# Shaping a minibinder for a Myb/SANT-like domain

Target, from a Myb/SANT-like domain-containing protein of Kingdonia uniflora: MPPKNKKVRQDPSQDTPKHAKQLNGEMLHTYLALCKRELDTSKDAGSGLSKASWAKIREEYNAKFNITREPKYFSNVWFYQKAKYNAWTWLLRRTRNGFNAETRTFHLPPEEWDALIKINENVSTFRKGGLLHEDLMEAILQTEWLLNMFEVY

Starting minibinder, 66 residues long: MSEEMTEEDKEIAKIIKEAMKILEKIMKVLFKEKRKNGELREELDEILMPLYKIYMELDFRLEELQ

Folding the sequences together gives this model.
């Protein structure tokens, strides 16, 4: 039986993995733009955004949308957006058949989707469209990777 | 399913690793310059982004060989 309803937290306002996967385009763009800004201005060592940076992202995000998201929500979104981007680049490298470069979407027969998803389940979301905010996501991951690789804080 | 590397594949992988190390050095210098003195020289991304993309493609190719 798959685990459901984590017994520790049942509050709908908790930042569950499900909520982090379901950001709309504007909310996701705002989140990513805040992360990008903090990465560009960060002086901290290490691969991630600092505790201070996460606090600023949380405060500004919550204020903009007049909502209350707890710190775990922001780390969950970070995790899932990186996983989606990695699946997207994996897909782009696996196949260019059925790829529409103008829309940046894949149009594959169901059996090809089934085969790809069996290998990498994270690509299933791309049956419905490409990666939202691909350029911004790429800029973020490039910056994070360079910060990690070179320790140039 | 494992596929054993040929001697040709091993030589190609070696060359790719050497190229990736050179790219790392170039990107390091440019990234430090991009962030120098607390100012963000975003124009350097015109060079950094293509280099990063090439590096990632080489890394992918290396994974295919190994």
């Amino acid at each position: 039986m798959p685990p459901k309803n984590k017994k520790v937290r049942q509050d709908p306002s908790q930042d569950t993995p499900k909520h982090a996967k379901q950001l709309n385009g504007e909310m996701l763009h705002t989140y990513l733009a805040l992360c990008k800004r903090e990465l560009d201005t960060s002086k901290d060592a290490g691969s991630g955004l600092s505790k201070a940076s996460w606090a600023k992202i949380r405060e500004e995000y919550n204020a903009k949308f007049n909502i209350t998201r707890e710190p775990k929500y922001f780390s969950n979104v970070w995790f899932y957006q990186k996983a989606k981007y990695n699946a997207w680049t994996w897909l782009l490298r696996r196949t260019r058949n059925g790829f529409n470069a103008e829309t940046r979407t894949f149009h594959l027969p169901p059996e090809e989707w089934d085969a790809l998803i069996k290998i990498n389940e994270n690509v299933s979301t791309f049956r419905k469209g490409g990666l939202l905010h691909e350029d911004l996501m790429e800029a973020i991951l490039q910056t994070e990777w360079l910060l990690n690789m070179f320790e140039v804080y | 399913m494992s596929e054993e590397m040929t001697e040709e594949d091993k030589e190609i992988a070696k060359i790719i690793k050497e190229a990736m190390k050179i790219l790392e050095k170039i990107m390091k210098v440019l990234f430090k310059e991009k962030r120098k003195n607390g100012e963000l020289r975003e124009e350097l991304d015109e060079i950094l982004m293509p280099l990063y993309k090439i590096y990632m493609e080489l890394d992918f190719r290396l994974e295919e060989l190994q």

The site is mostly helical, with a hydrophobic patch at target W145, L146, L147 and F150. The binder covers it with M27, K28 and F31 from its first helix and Y52, Y55 and M56 from its second. The target also offers polar partners, including D40, R93, E138 and Q142.

Every structure and outcome here is computed, with no binding measured. Each step changes the parent sequence, meaning the best binder so far.

## Step 1

Judge the variant with M to H at position 49: does predicted binding drop?

No, it is predicted to climb. On the binder's second helix, methionine rests against target E138, A139 and Q142. Histidine stays against E138 and forms hydrogen bonds to both E138 and Q142, suggesting that this polar spot rewards a hydrogen-bonding partner. H49 joins the parent sequence.

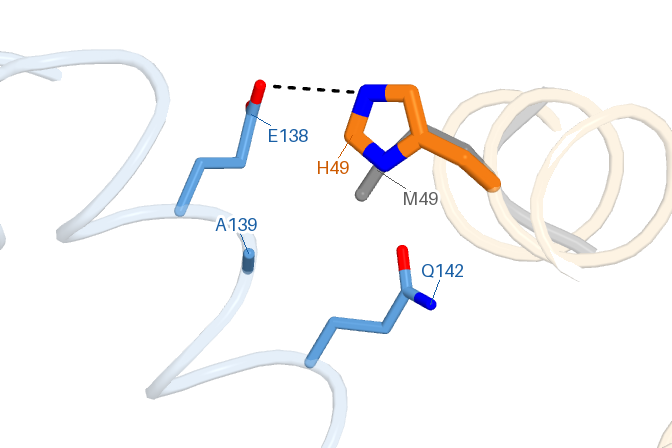
M to H at position 49, with the old side chain gray, the new one orange and target E138, A139 and Q142 blue. These views use one predicted model apiece and draw its polar contacts as dashes; only those that persist from model to model count as bonds in the text.

## Step 2

True or false: F to L at position 31, R to K at 35 and K to E at 53 strengthen predicted binding?

False; modelled binding gets far weaker. In the parent sequence, F31 lies on target L146 and L147, R35 hydrogen-bonds to the target backbone at L39, D40 and S42, and K53 forms a salt bridge with target E138. The variant cannot be placed reliably. A lost ring, lysine's more limited hydrogen bonding and repulsion from E138 could each contribute.

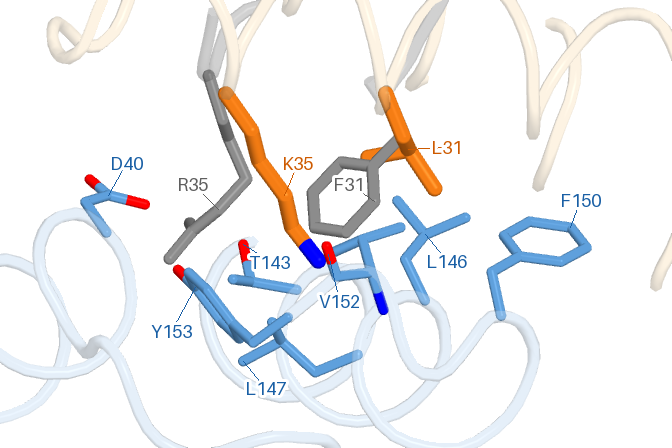
R to K at 35 and F to L at 31, overlaid on the earlier pose near target D40, L146 and L147.

## Step 3

If we change M to L at position 27, F to N at 31 and E to K at 57, do we lose predicted affinity?

Yes, predicted affinity falls sharply, and no dependable pose emerges. Binder M27 and F31 cover the hydrophobic patch, which branched leucine and polar asparagine may fit less well. Binder E57 pairs with target R93, where lysine would bring a like charge. The separate costs are unknown.

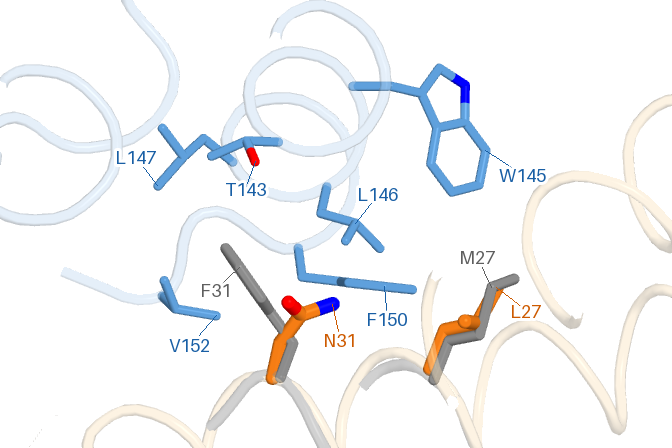
F to N at 31 and M to L at 27, overlaid on the earlier pose near target W145, L146 and F150.

## Step 4

What are K to F at position 28, R to M at 35 and D to W at 45 likely to do to binding?

They are predicted to diminish it greatly. Binder K28 leans on target F150, R35 holds the target backbone, and D45 only grazes target Q142. The variant's placement is uncertain, but methionine cannot replace arginine's hydrogen bonds, and two bulky rings may be hard to accommodate.

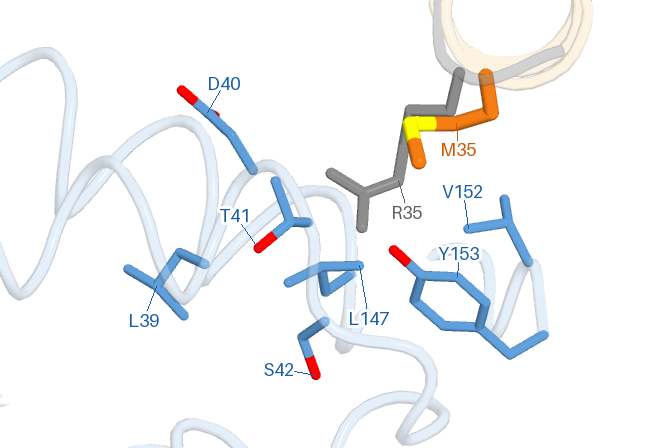
R to M at 35, overlaid on the earlier pose near target L39, D40 and S42.

## Step 5

Is the variant with E to K at position 3, H to T at 49 and E to D at 57 an improvement over the parent sequence?

No, it is a large predicted setback. The binder adopts a different pose. Position 49 leaves target E138 and Q142 for W78, F79 and K82, while position 57 trades target R93 for K72 and S75. Binder loop position 3 has no consistent contact either way, and the contacts do not reveal what drives the move.

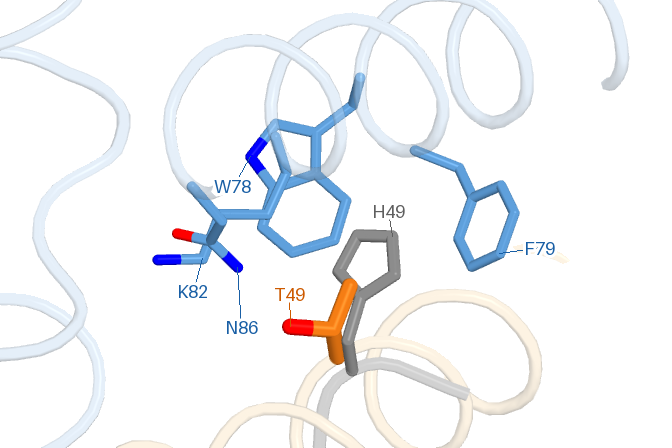
H to T at 49 near target W78, F79 and K82, with the old binder laid onto the new pose.

## Step 6

Judge the variant with K to I at position 28, F to L at 31 and Y to T at 52: does predicted binding drop?

Yes, it drops steeply in the prediction, leaving no trustworthy pose. Binder K28 and F31 meet target F150, L146 and L147, while Y52 lies against target Q142 and W145. Removing an aromatic ring from each helix plausibly leaves the patch poorly covered, although the change at 28 may also matter.

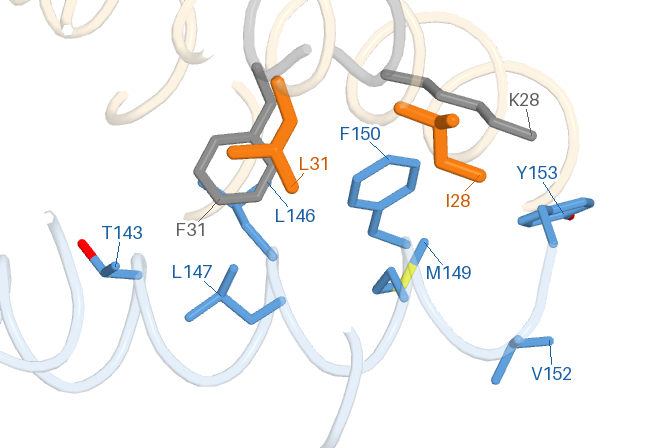
F to L at 31 and K to I at 28, with target L146, L147 and F150.

## Step 7

True or false: E to V at position 24, D to T at 45 and Y to H at 52 strengthen predicted binding?

False; computed binding is much weaker, and the binder's position is unresolved. Binder E24 touches target M149 and F150, and D45 skims target Q142. Histidine offers target W145 a smaller ring than Y52 does, and valine and threonine are less at home in helices. Any of these could be responsible.

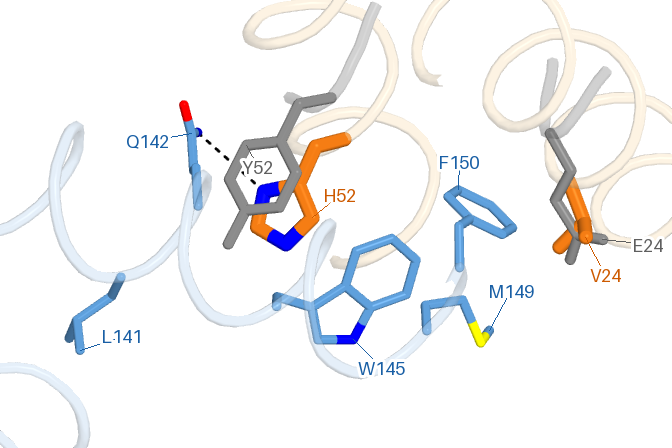
Y to H at 52 and E to V at 24, with target Q142, W145, M149 and F150.

## Step 8

If we change R to L at position 35, do we lose predicted affinity?

Yes, predicted affinity falls. From the binder's first helix, arginine donates hydrogen bonds to the backbone of target L39, D40 and S42. Leucine's side chain has no donors and merely brushes D40. This lone change suggests that those bonds are worth keeping, so R35 stays.

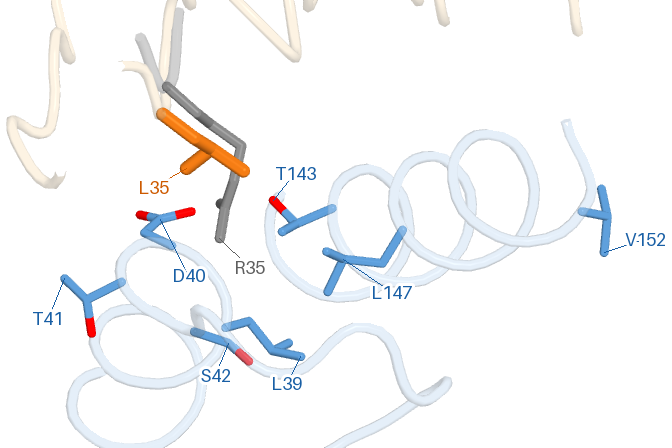
R to L at 35, with target L39, D40 and S42.

## Step 9

What are R to K at position 41, H to T at 49 and E to D at 57 likely to do to binding?

They are expected to enhance it, and all three enter the parent sequence. Binder T49 gives up target E138 but keeps a hydrogen bond to Q142, and the shorter D57 still bridges to target R93. Binder loop position 41 has no regular partner before or after.

Step 5 shares the changes at 49 and 57, differing only at positions 3 and 41. The contacts explain neither this gain nor why the two variants diverge.

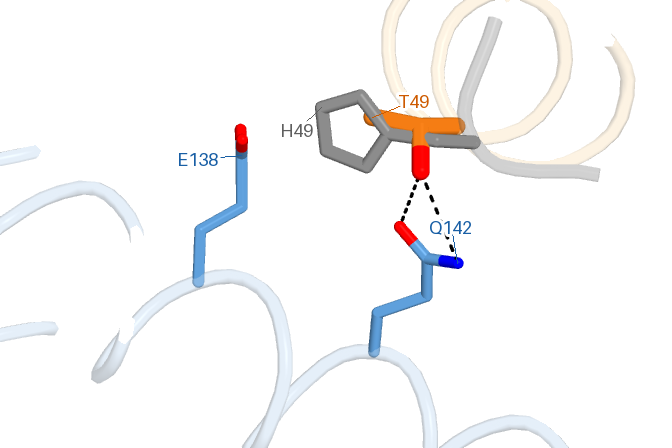
H to T at 49, with target E138 and Q142.

## Step 10

Is the variant with F to M at position 31, T to I at 49 and F to W at 60 an improvement over the parent sequence?

No, it is predicted to be far worse, with no convincing placement. Methionine removes the binder's ring from target L146 and L147, isoleucine lacks the hydroxyl that bonds to target Q142, and tryptophan enlarges the ring beside target R93. Each is a possible cause.

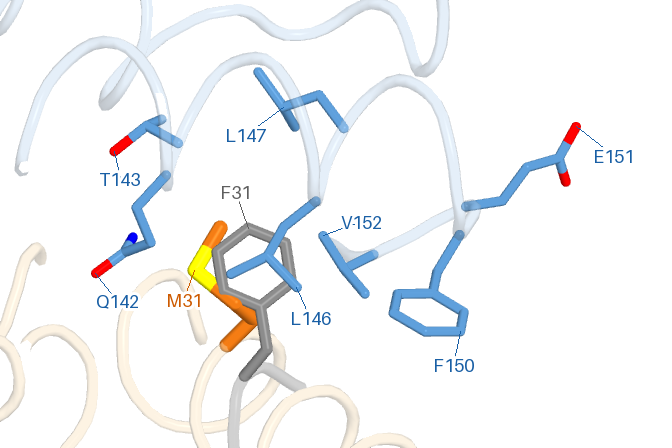
F to M at 31, with target L146, L147 and F150.

## Step 11

Judge the variant with T to K at position 49, Y to D at 55 and F to E at 60: does predicted binding drop?

Yes, modelled binding plunges, and the pose is uncertain. On the binder's second helix, Y55 rests on target W145 and F60 on target R93. Glutamate could in principle pair with R93, but trading both rings for acids probably sacrifices packing. Lysine may also disturb the bond to target Q142.

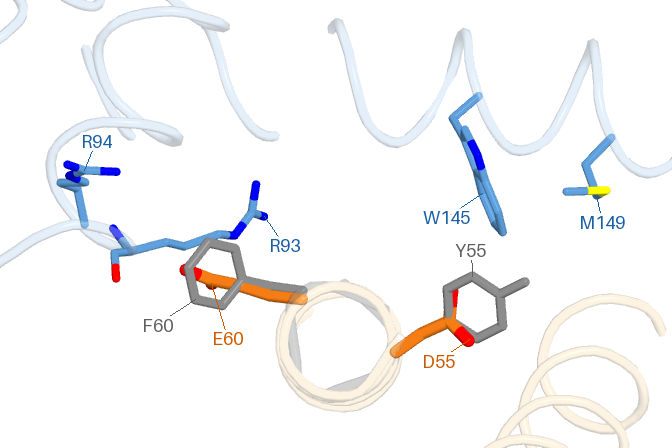
F to E at 60 and Y to D at 55, overlaid on the earlier pose near target R93 and W145.

## Step 12

True or false: M to L at position 27, D to A at 45 and T to Y at 49 strengthen predicted binding?

False; predicted binding is far weaker, without a reliable pose. The binder's flexible M27 fits against target W145, L146 and F150, while D45 hardly reaches target Q142. Leucine at 27 also appears in step 3, but never alone, and here a bulky tyrosine beside Q142 could equally be the problem.

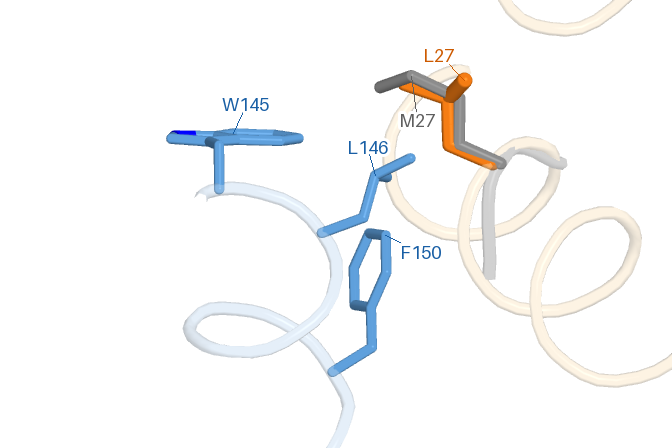
M to L at 27, overlaid on the earlier pose near target W145, L146 and F150.

## Step 13

If we change I to A at position 16, E to R at 24 and K to R at 53, do we lose predicted affinity?

No, we gain predicted affinity, and all three carry forward. Binder position 24 shifts from target F150 to M149, while position 16 makes no lasting contact. R53 preserves lysine's packing and salt bridge with target E138, and binder R61 gains a hydrogen bond to the backbone of target R93. That bond may help, but no single change can claim the gain.

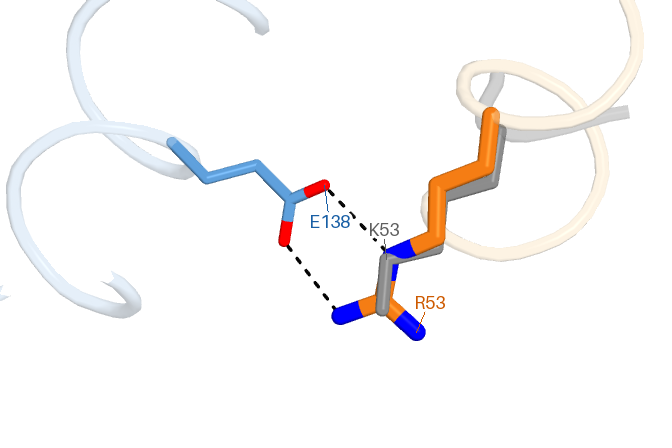
K to R at 53, with target E138.

## Step 14

What are M to Q at position 20, R to I at 61 and E to K at 63 likely to do to binding?

Little or nothing, the prediction says, so the parent sequence stands. Binder positions 20 and 63 have no stable target partner in either form. I61 loses the hydrogen bond to the backbone of target R93, suggesting that this bond is dispensable unless the other changes compensate.

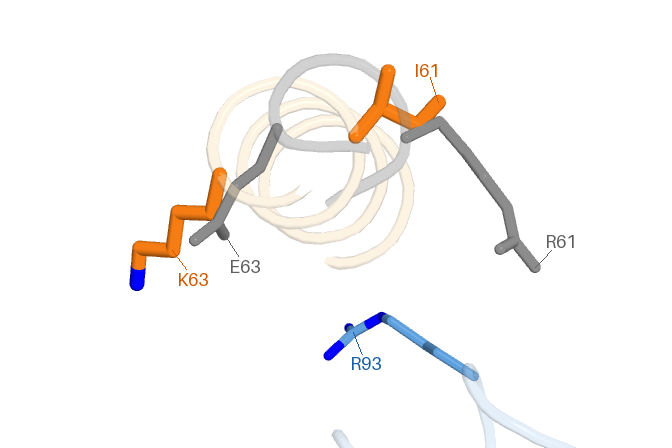
R to I at 61 and E to K at 63, with target R93.

## Step 15

Is the variant with M to K at position 56 an improvement over the parent sequence?

No, its predicted binding is on par, and M56 stays. On the binder's second helix, methionine sits against target W145, whereas lysine only glances off W145 and R93. Binder M27, Y52 and Y55 also meet that tryptophan, which may make this contact expendable.

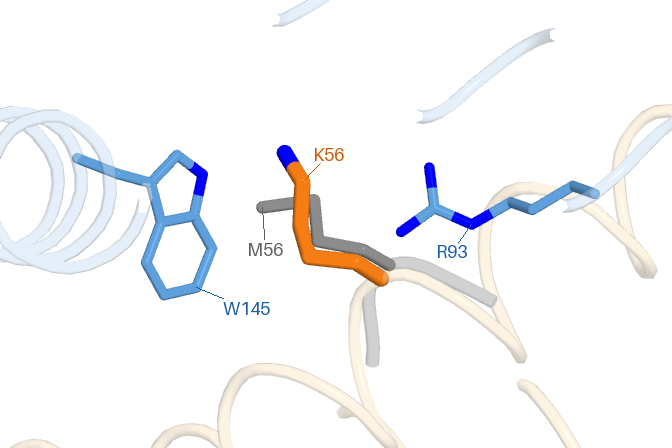
M to K at 56, with target R93 and W145.

## Step 16

Judge the variant with R to E at position 53: does predicted binding drop?

Yes, computed binding drops heavily, and the change is discarded. The binder's arginine lies against target E138 and forms a salt bridge with it. With glutamate, no credible pose appears, most likely because attraction turns into repulsion. The same reversal may contribute to the loss in step 2.

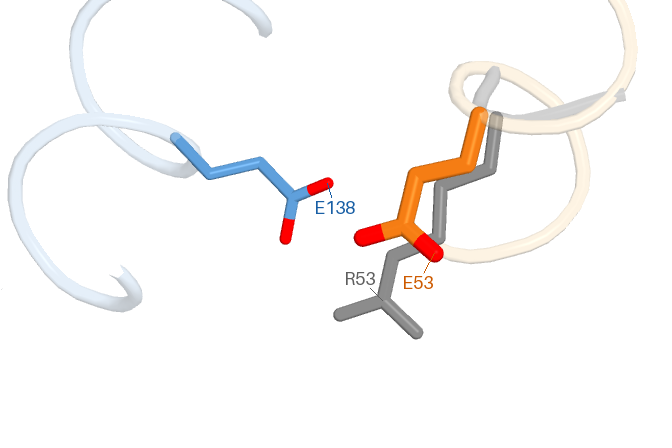
R to E at 53, overlaid on the earlier pose near target E138.

## What does this target want from a binder?

The best design comes from step 13: MSEEMTEEDKEIAKIAKEAMKILRKIMKVLFKEKRKNGELKEELDEILTPLYRIYMDLDFRLEELQ

It differs from the start by A16, R24, K41, T49, R53 and D57. It is predicted to bind far better, with a confidently modelled interface.

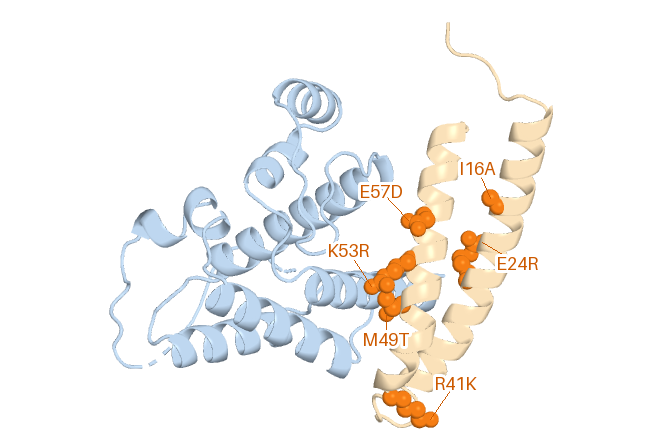
The final complex, with the target pale blue, the binder pale orange and side chains that differ from the start as orange spheres.

The predictions favor a positive side chain at binder position 53 facing target E138, and arginine at 35 to reach the target backbone around D40. They also favor a modestly sized hydrogen-bonding residue at 49, histidine or, depending on the surrounding sequence, threonine, beside target Q142. Every improved design keeps an acid at 57 opposite target R93.

For packing, they favor keeping binder M27, F31, Y52 and Y55 over the target's hydrophobic patch, and F60 against target W90 and R93, although this evidence comes from combined changes. Binder positions 56 and 61 appear more forgiving.

The predictions argue most directly against an acid at binder position 53 or a hydrophobic replacement at 35 and, more tentatively, against stripping aromatic rings from the binder's interface.